# Fitting a Nanobody to a Strand Edge and Its Neighboring Helix

How do you grip a surface where backbone hydrogen-bonding groups, greasy side chains and charges lie side by side? Nonpolar groups gain from being covered, but every polar group we take out of water needs a new partner. That is the problem at our site, a set of strands and a helix on a protein from Pseudomonadota annotated as thymidylate synthase.

Here is the target: MANIALTTRIERNPDLIATDMDGEVVMMSIAKGKYYGIDATGSDIWGWLEKPLTVAEIAEKLCAVYEVDEATAQADTLAFVAQMLEHEVVQVC

And here is our starting nanobody: QVQLVETGGGLVQAGGSLRLSCVASGGTFKIIAMGWFRQAPGKERDFVAGIDLIGSTTYYQDSVKGRFTISRDNAKNTVYLQMNSLKPEDTAVYYCKAFYFDPGKRFYENDVWGRGTLVTVSS

Here is the predicted structure of the unmutated complex.
Amino acid sequence: MANIALTTRIERNPDLIATDMDGEVVMMSIAKGKYYGIDATGSDIWGWLEKPLTVAEIAEKLCAVYEVDEATAQADTLAFVAQMLEHEVVQVC
Amino acid sequence: QVQLVETGGGLVQAGGSLRLSCVASGGTFKIIAMGWFRQAPGKERDFVAGIDLIGSTTYYQDSVKGRFTISRDNAKNTVYLQMNSLKPEDTAVYYCKAFYFDPGKRFYENDVWGRGTLVTVSS
């Protein structure tokens, strides 16, 4: 399990191939030979990661787009980013 | 319950060609990507080629670029791997893999493997 904080800065794994499928992102890791899918909210996060962002910055963007309080957005982002890191969909930078 | 069946394997001399087929059947899942992997004796299963369903974008391992072509017939739920200029190092069991859509999950890995077809390339 990756240990991350609100100050952790992450970026997309450049070796991952991604495509849009009905508003959701489907991704392929050539190195792992695996496919991943993420929901619409996760796809928004993926889109914002066109540039590196901290977990806190991602949570702030979620609060701007969705009706969610900051604490909830931060907890959700920490959990989602941890999952993406575990599968090497993103990396710490 | 999607099932994948690979066909088209066999023995071929170096420099030759084979066309593998993978037919998907069963289940009501939307298959959104398919790919080919191979496993040589004593080695891990490695990615060979993949195709997404939306853009018809194809992806290849560097060692097969220019020699292998992946394609799909949507009407037949079939993916093909055309293998040209085969080399002894291409000898492996070739597996088909499909990834199916599972909306409503934050993050998911919904894939299924075929049972494989043996390709032997002799010198």

All the structures and outcomes we discuss come from computation, and none has been measured. Numbering runs sequentially along each chain, without an antibody scheme.

At the outset, the binder's CDR3 pairs with the target's backbone at Gly37 and Asp39 and reaches toward the helix, while CDR1 and CDR2 lie against the target's Ile17, Met21, Val26 and Met28. A script chooses the mutations, always in the binder, and each trial is compared with the baseline, the best design so far.

## Trial 1

With K105R+F107R, predicted affinity is lower. In CDR3, the binder's Lys105 only grazes the target, but Phe107 nestles among the target's Tyr36, Ile38, Phe80, Gln83, His87 and Val89. The variant cannot be placed reliably, so we have no new contacts to read. Putting a charge in that largely nonpolar pocket is the likelier cost. We keep the baseline.

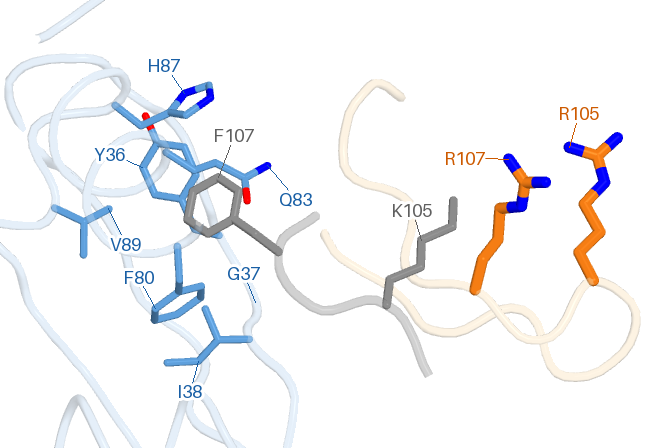
F107R and K105R, laid onto the earlier pose near the target's Tyr36, Phe80 and His87, with old side chains gray, new ones orange and target residues blue. These views use one predicted model apiece and draw its polar contacts as dashes; the text counts only contacts that most of the models share.

## Trial 2

I32T+Y59N leaves predicted binding essentially unchanged. In CDR1, threonine keeps the target's Met21 but loses Val26; in CDR2, asparagine keeps the target's Ile17 but loses Met28. New hydrogen bonds elsewhere, to the target's Tyr35 and Glu24, may offset the thinner packing. Neither mutation is kept.

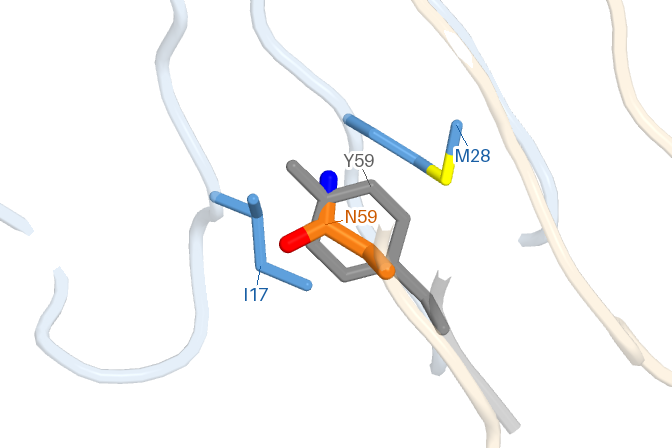
Y59N beside the target's Ile17 and Met28.

## Trial 3

I32W+F101Y is favored by the calculation. Tryptophan covers the same target residues as isoleucine, Met21 and Val26, while Tyr101 in CDR3 only brushes the target's Glu24, where phenylalanine sat closely. A broad indole plausibly suits this nonpolar patch, but the contacts offer no clear explanation, and we cannot divide the credit. Both mutations enter the baseline.

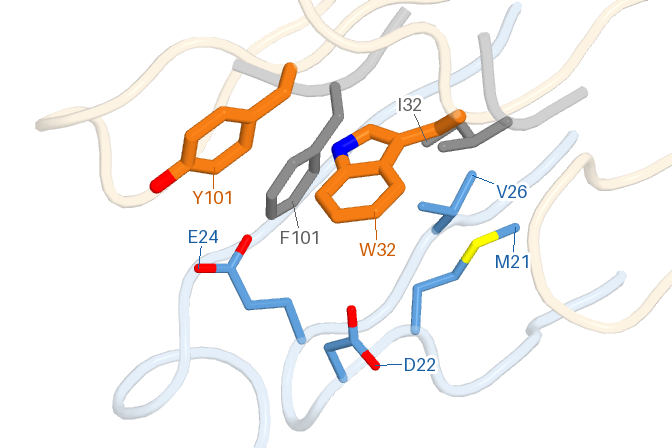
I32W and F101Y near the target's Met21, Asp22, Glu24 and Val26.

## Trial 4

Now take F99G+N110S, both in CDR3: the modelled interface improves. Phe99 lay against the target's Val26, Tyr35, Tyr36 and Gly37, and glycine gives up nearly all of that. Yet Ser110 makes a backbone-to-backbone hydrogen bond with the target's Tyr35, where asparagine had no stable contact. The binder's Trp32 also shifts from the target's Met21 to Met27 and Met28. Perhaps removing one ring makes room for another and lets the strands close up. We carry both forward.

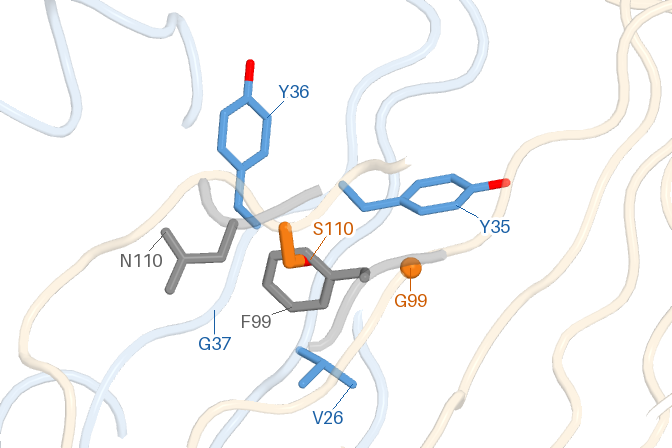
F99G and N110S by the target's Val26, Tyr35, Tyr36 and Gly37.

## Trial 5

Predicted binding is sharply reduced by K30R+W32I, both in CDR1. Arg30 loses the contact lysine made with the target's Met21. Trp32 spanned the target's Val26, Met27, Met28 and Tyr35, whereas isoleucine reaches only Val26. Isoleucine served here at the start, but with the binder's Phe99 gone it probably leaves a hollow. The baseline stands.

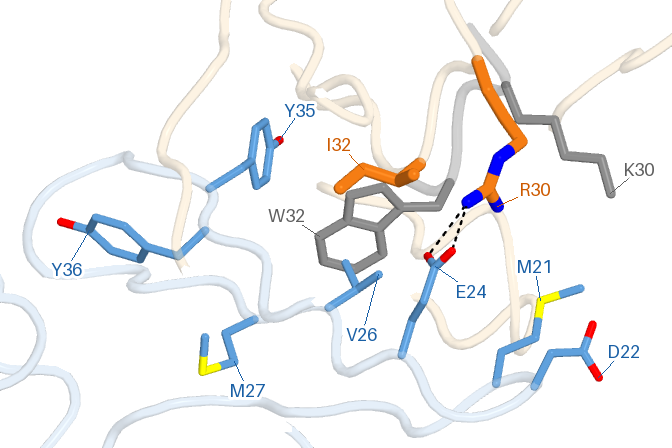
W32I and K30R near the target's Met21, Val26, Met27 and Tyr35.

## Trial 6

G35E+D111E is predicted to be strongly deleterious. Notice that contacts are gained: Glu35, in the binder's CDR1, hydrogen-bonds to the target's Tyr35, and Glu111 in CDR3 forms a salt bridge with the target's Lys34. Both original residues were only lightly engaged. These contacts do not explain the loss, though crowding or the cost of burying carboxylates might. We discard the pair.

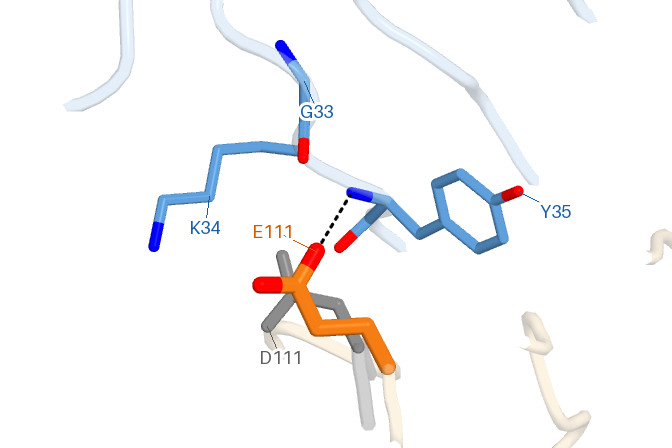
D111E beside the target's Gly33, Lys34 and Tyr35.

## Trial 7

For K105H+E109M in CDR3, predicted affinity is much lower. His105 preserves lysine's backbone hydrogen bond with the target's Asp39. Met109 still rests on the target's Tyr36 and His87, but it cannot replace glutamate's salt bridge to Lys34. That missing charge pair is the natural suspect, although it is not tested alone. The baseline is retained.

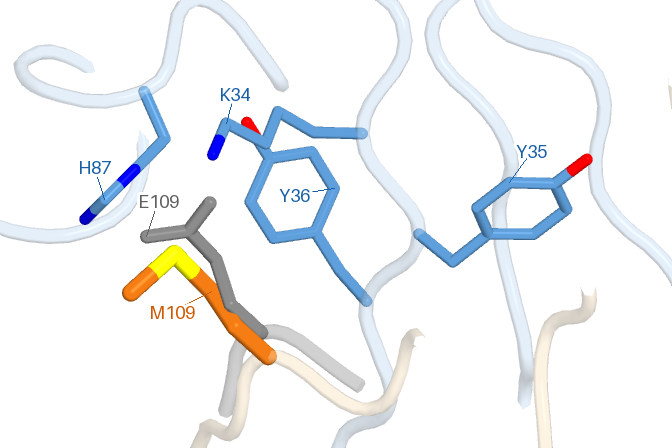
E109M among the target's Lys34, Tyr35, Tyr36 and His87.

## Trial 8

The calculation disfavors K30S+F107Y. Ser30 no longer holds the target's Met21. Tyr107 keeps only the target's Tyr36 and His87, losing Ile38, Phe80, Gln83, Met84 and Val89. I infer that the pocket has little room, or no partner, for the added hydroxyl, though serine may share the blame. Neither goes forward.

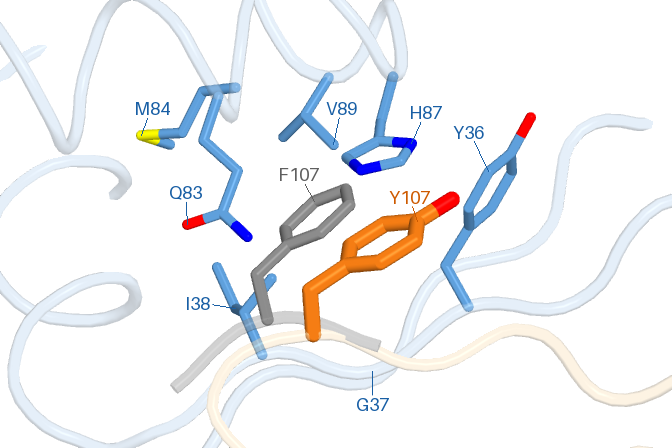
F107Y at the pocket lined by the target's Tyr36, Ile38, Met84, His87 and Val89.

## Trial 9

Under K97Q+Y101I, both in CDR3, the modelled interface deteriorates. Gln97 reproduces lysine's hydrogen bond to the backbone of the target's Gly33 and its packing on Tyr35. Tyr101, by now, hydrogen-bonds to the target's Glu24 and the backbone of Met21, and packs against both and Asp22. Isoleucine retains just the Met21 packing. Losing the ring's reach may matter, as may losing the charge at 97. We stay with the baseline.

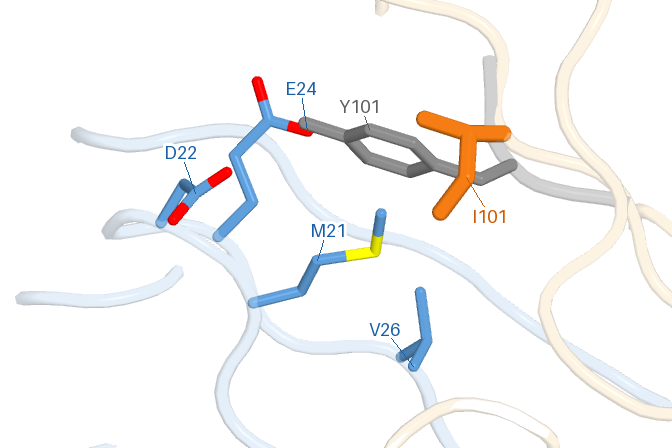
Y101I near the target's Met21, Asp22, Glu24 and Val26.

## Trial 10

G35D+Y59N is heavily disfavored by the calculation. The binder's Asp35 gains a hydrogen bond to the target's Tyr35, while Asn59 gives up tyrosine's packing on the target's Ile17 and Ile30. Y59N was tolerated in trial 2, in a different setting, and an acid at the binder's position 35 has again accompanied a large loss. This suggests that the position wants to stay small and uncharged. Both mutations are dropped.

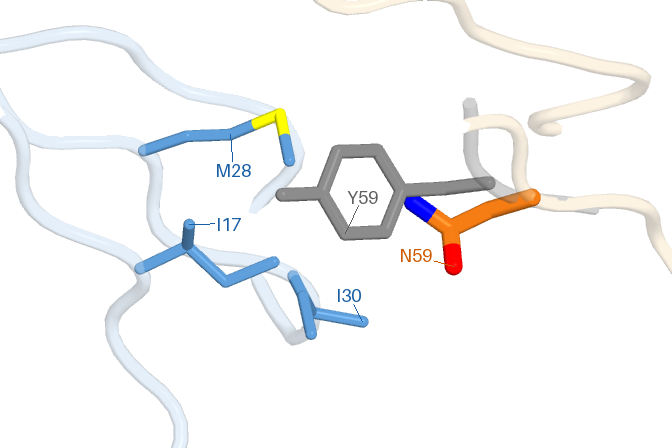
Y59N next to the target's Ile17, Met28 and Ile30.

## Trial 11

A98P+R106G, in CDR3, is predicted to be neutral. Proline, like alanine, just skims the target's Tyr35. Gly106 loses arginine's hydrogen bonds to the backbones of the target's Asp39 and Asp76, and its packing on Phe80. Those contacts appear dispensable, unless a new backbone bond from the binder's Gly35 to the target's Tyr35 compensates. The baseline holds.

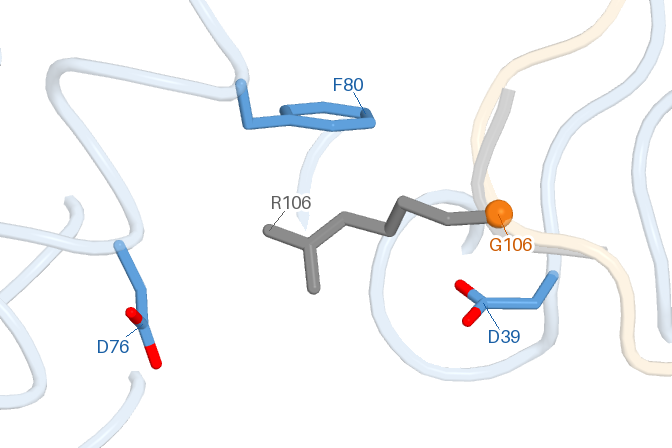
R106G beside the target's Asp39, Asp76 and Phe80.

## Trial 12

With F107H+D111T, predicted binding is greatly reduced. The variant has no trustworthy pose, so any explanation is tentative. The binder's Asp111 only skirted the target's Gly33, Lys34 and Tyr35, whereas Phe107 filled the pocket beside the helix. Histidine, like arginine and tyrosine, brings polarity to that pocket, which may be their common difficulty. We keep neither change.

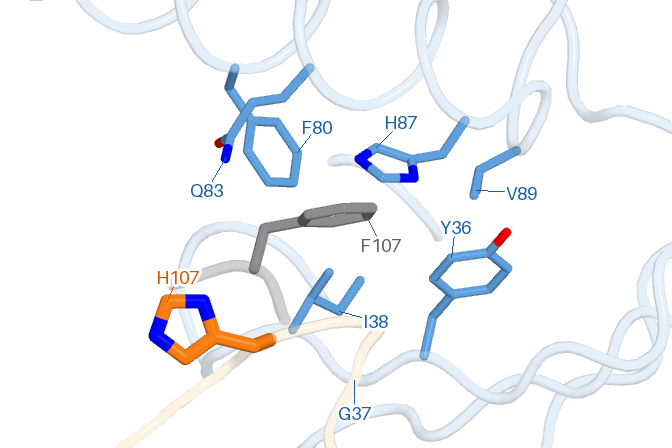
F107H, laid onto the earlier pose among the target's Tyr36, Ile38, Phe80, His87 and Val89.

## Trial 13

Predicted affinity hardly moves with Y101F+R106E. Phe101 forfeits tyrosine's hydrogen bonds but packs on the target's Met21, Asp22, Glu24 and Val26. Glu106 keeps the backbone bond to the target's Asp39 and the contact with Phe80, losing the bond to Asp76. Apparently the ring at 101 matters more than its hydroxyl, and 106 tolerates even a charge reversal. The baseline is unchanged.

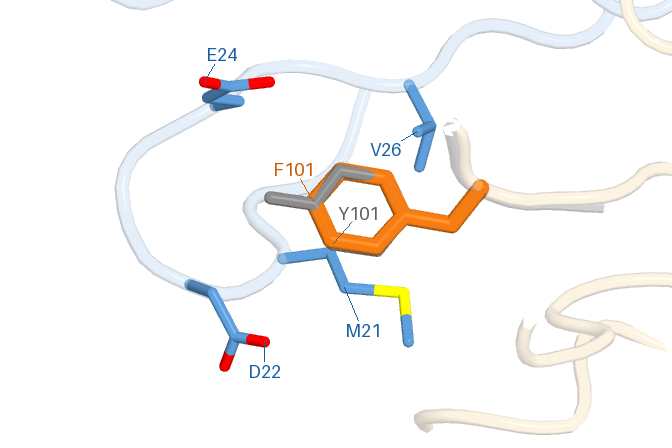
Y101F against the target's Met21, Asp22, Glu24 and Val26.

## Trial 14

G55R+T57S, in CDR2, is predicted to be beneficial. Neither original residue had a lasting contact with the target. Ser57 still has none, and Arg55 only brushes the target's Ala18 and Thr19. Elsewhere, the binder's Gly35 gains a backbone hydrogen bond to the target's Tyr35, but that also appears in trials with no gain. The contacts leave this result unexplained. The pair joins the baseline.

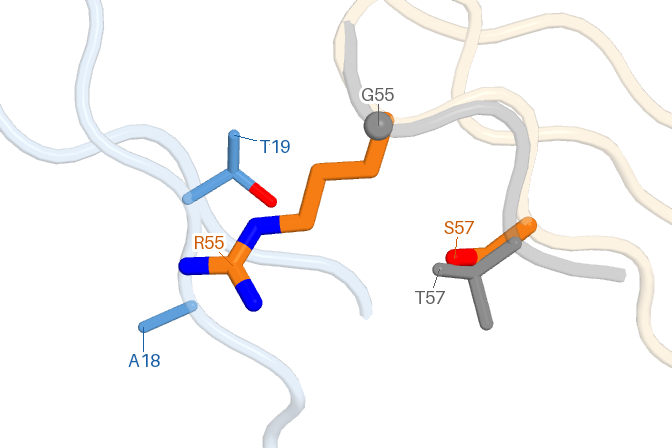
G55R and T57S near the target's Ala18 and Thr19.

## Trial 15

K30R+P103K leaves predicted binding about where it was. Arg30 stays on the target's Met21 and adds a salt bridge to Asp22, which may be too exposed to be worth much. In CDR3, Lys103 grazes the target's Glu24, as proline did. Since arginine is tolerated here, losing Trp32 looks the likelier cause of the drop in trial 5. We do not adopt the pair.

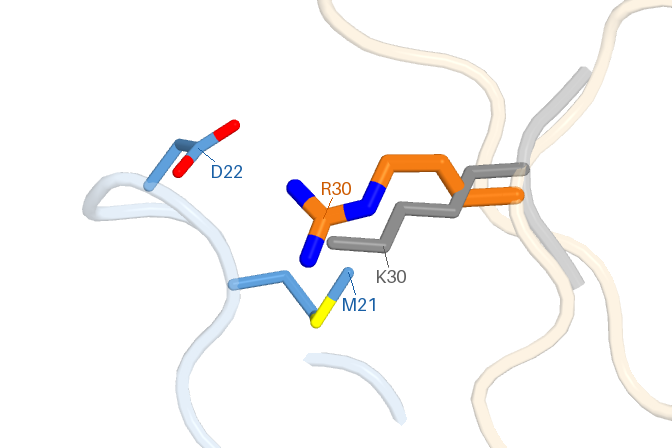
K30R by the target's Met21 and Asp22.

## Trial 16

The calculation is indifferent to P103K+K105V. Lys103 comes near the target's Asp22 and Glu24 without forming a salt bridge. Val105 keeps the backbone hydrogen bond with the target's Asp39, as histidine did, so this position seems to work through its main chain. The baseline remains.

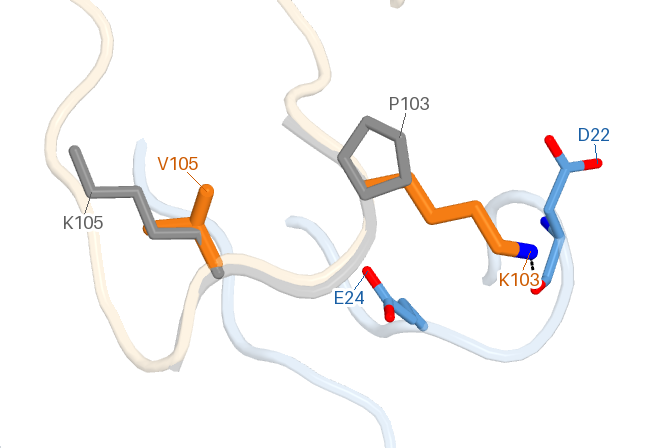
K105V and P103K, shown with the target's Asp22 and Glu24.

## What this target asks of a binder

The best design comes from trial 14 and carries I32W+G55R+T57S+F99G+Y101F's reverse, F101Y, along with N110S. Its interface is confidently modelled, and its predicted binding is far better than the starting design's.

Its sequence is: QVQLVETGGGLVQAGGSLRLSCVASGGTFKIWAMGWFRQAPGKERDFVAGIDLIRSSTYYQDSVKGRFTISRDNAKNTVYLQMNSLKPEDTAVYYCKAGYYDPGKRFYESDVWGRGTLVTVSS

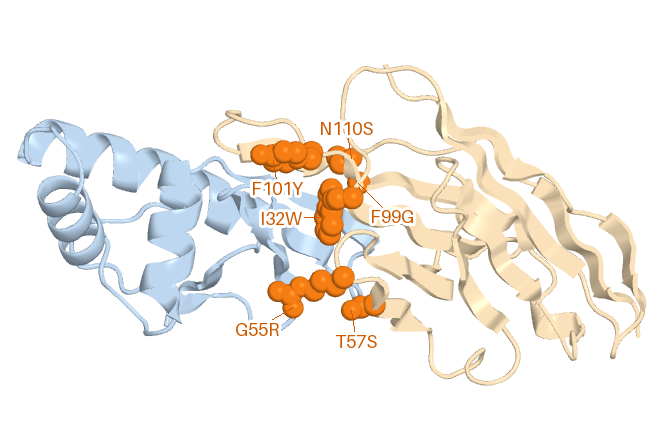
The whole final complex, with the target pale blue, the binder pale orange and side chains that differ from the start as orange spheres.

Because mutations came in pairs, lessons about single positions remain inferences. The predictions favor a CDR3 that pairs backbone to backbone with the target: the binder's 105 and 106 with Asp39, 108 with Gly37, and 110 with Tyr35. Around that spine, they favor phenylalanine at 107 in the pocket by the helix, tryptophan at 32 over the target's Val26, Met27 and Met28, and glycine at 99 together with serine at 110. They also favor an aromatic ring at 101 and glutamate at 109, facing the target's Lys34.

The binder's positions 103, 105 and 106 look permissive, and Arg55 with Ser57 is favored for unclear reasons. The predictions argue against polar groups at 107, acids at the binder's position 35, and shrinking Trp32 once Phe99 is gone. Here an extra hydrogen bond or salt bridge does not reliably raise predicted affinity; the calculation seems to prefer a paired backbone flanked by well-fitted rings.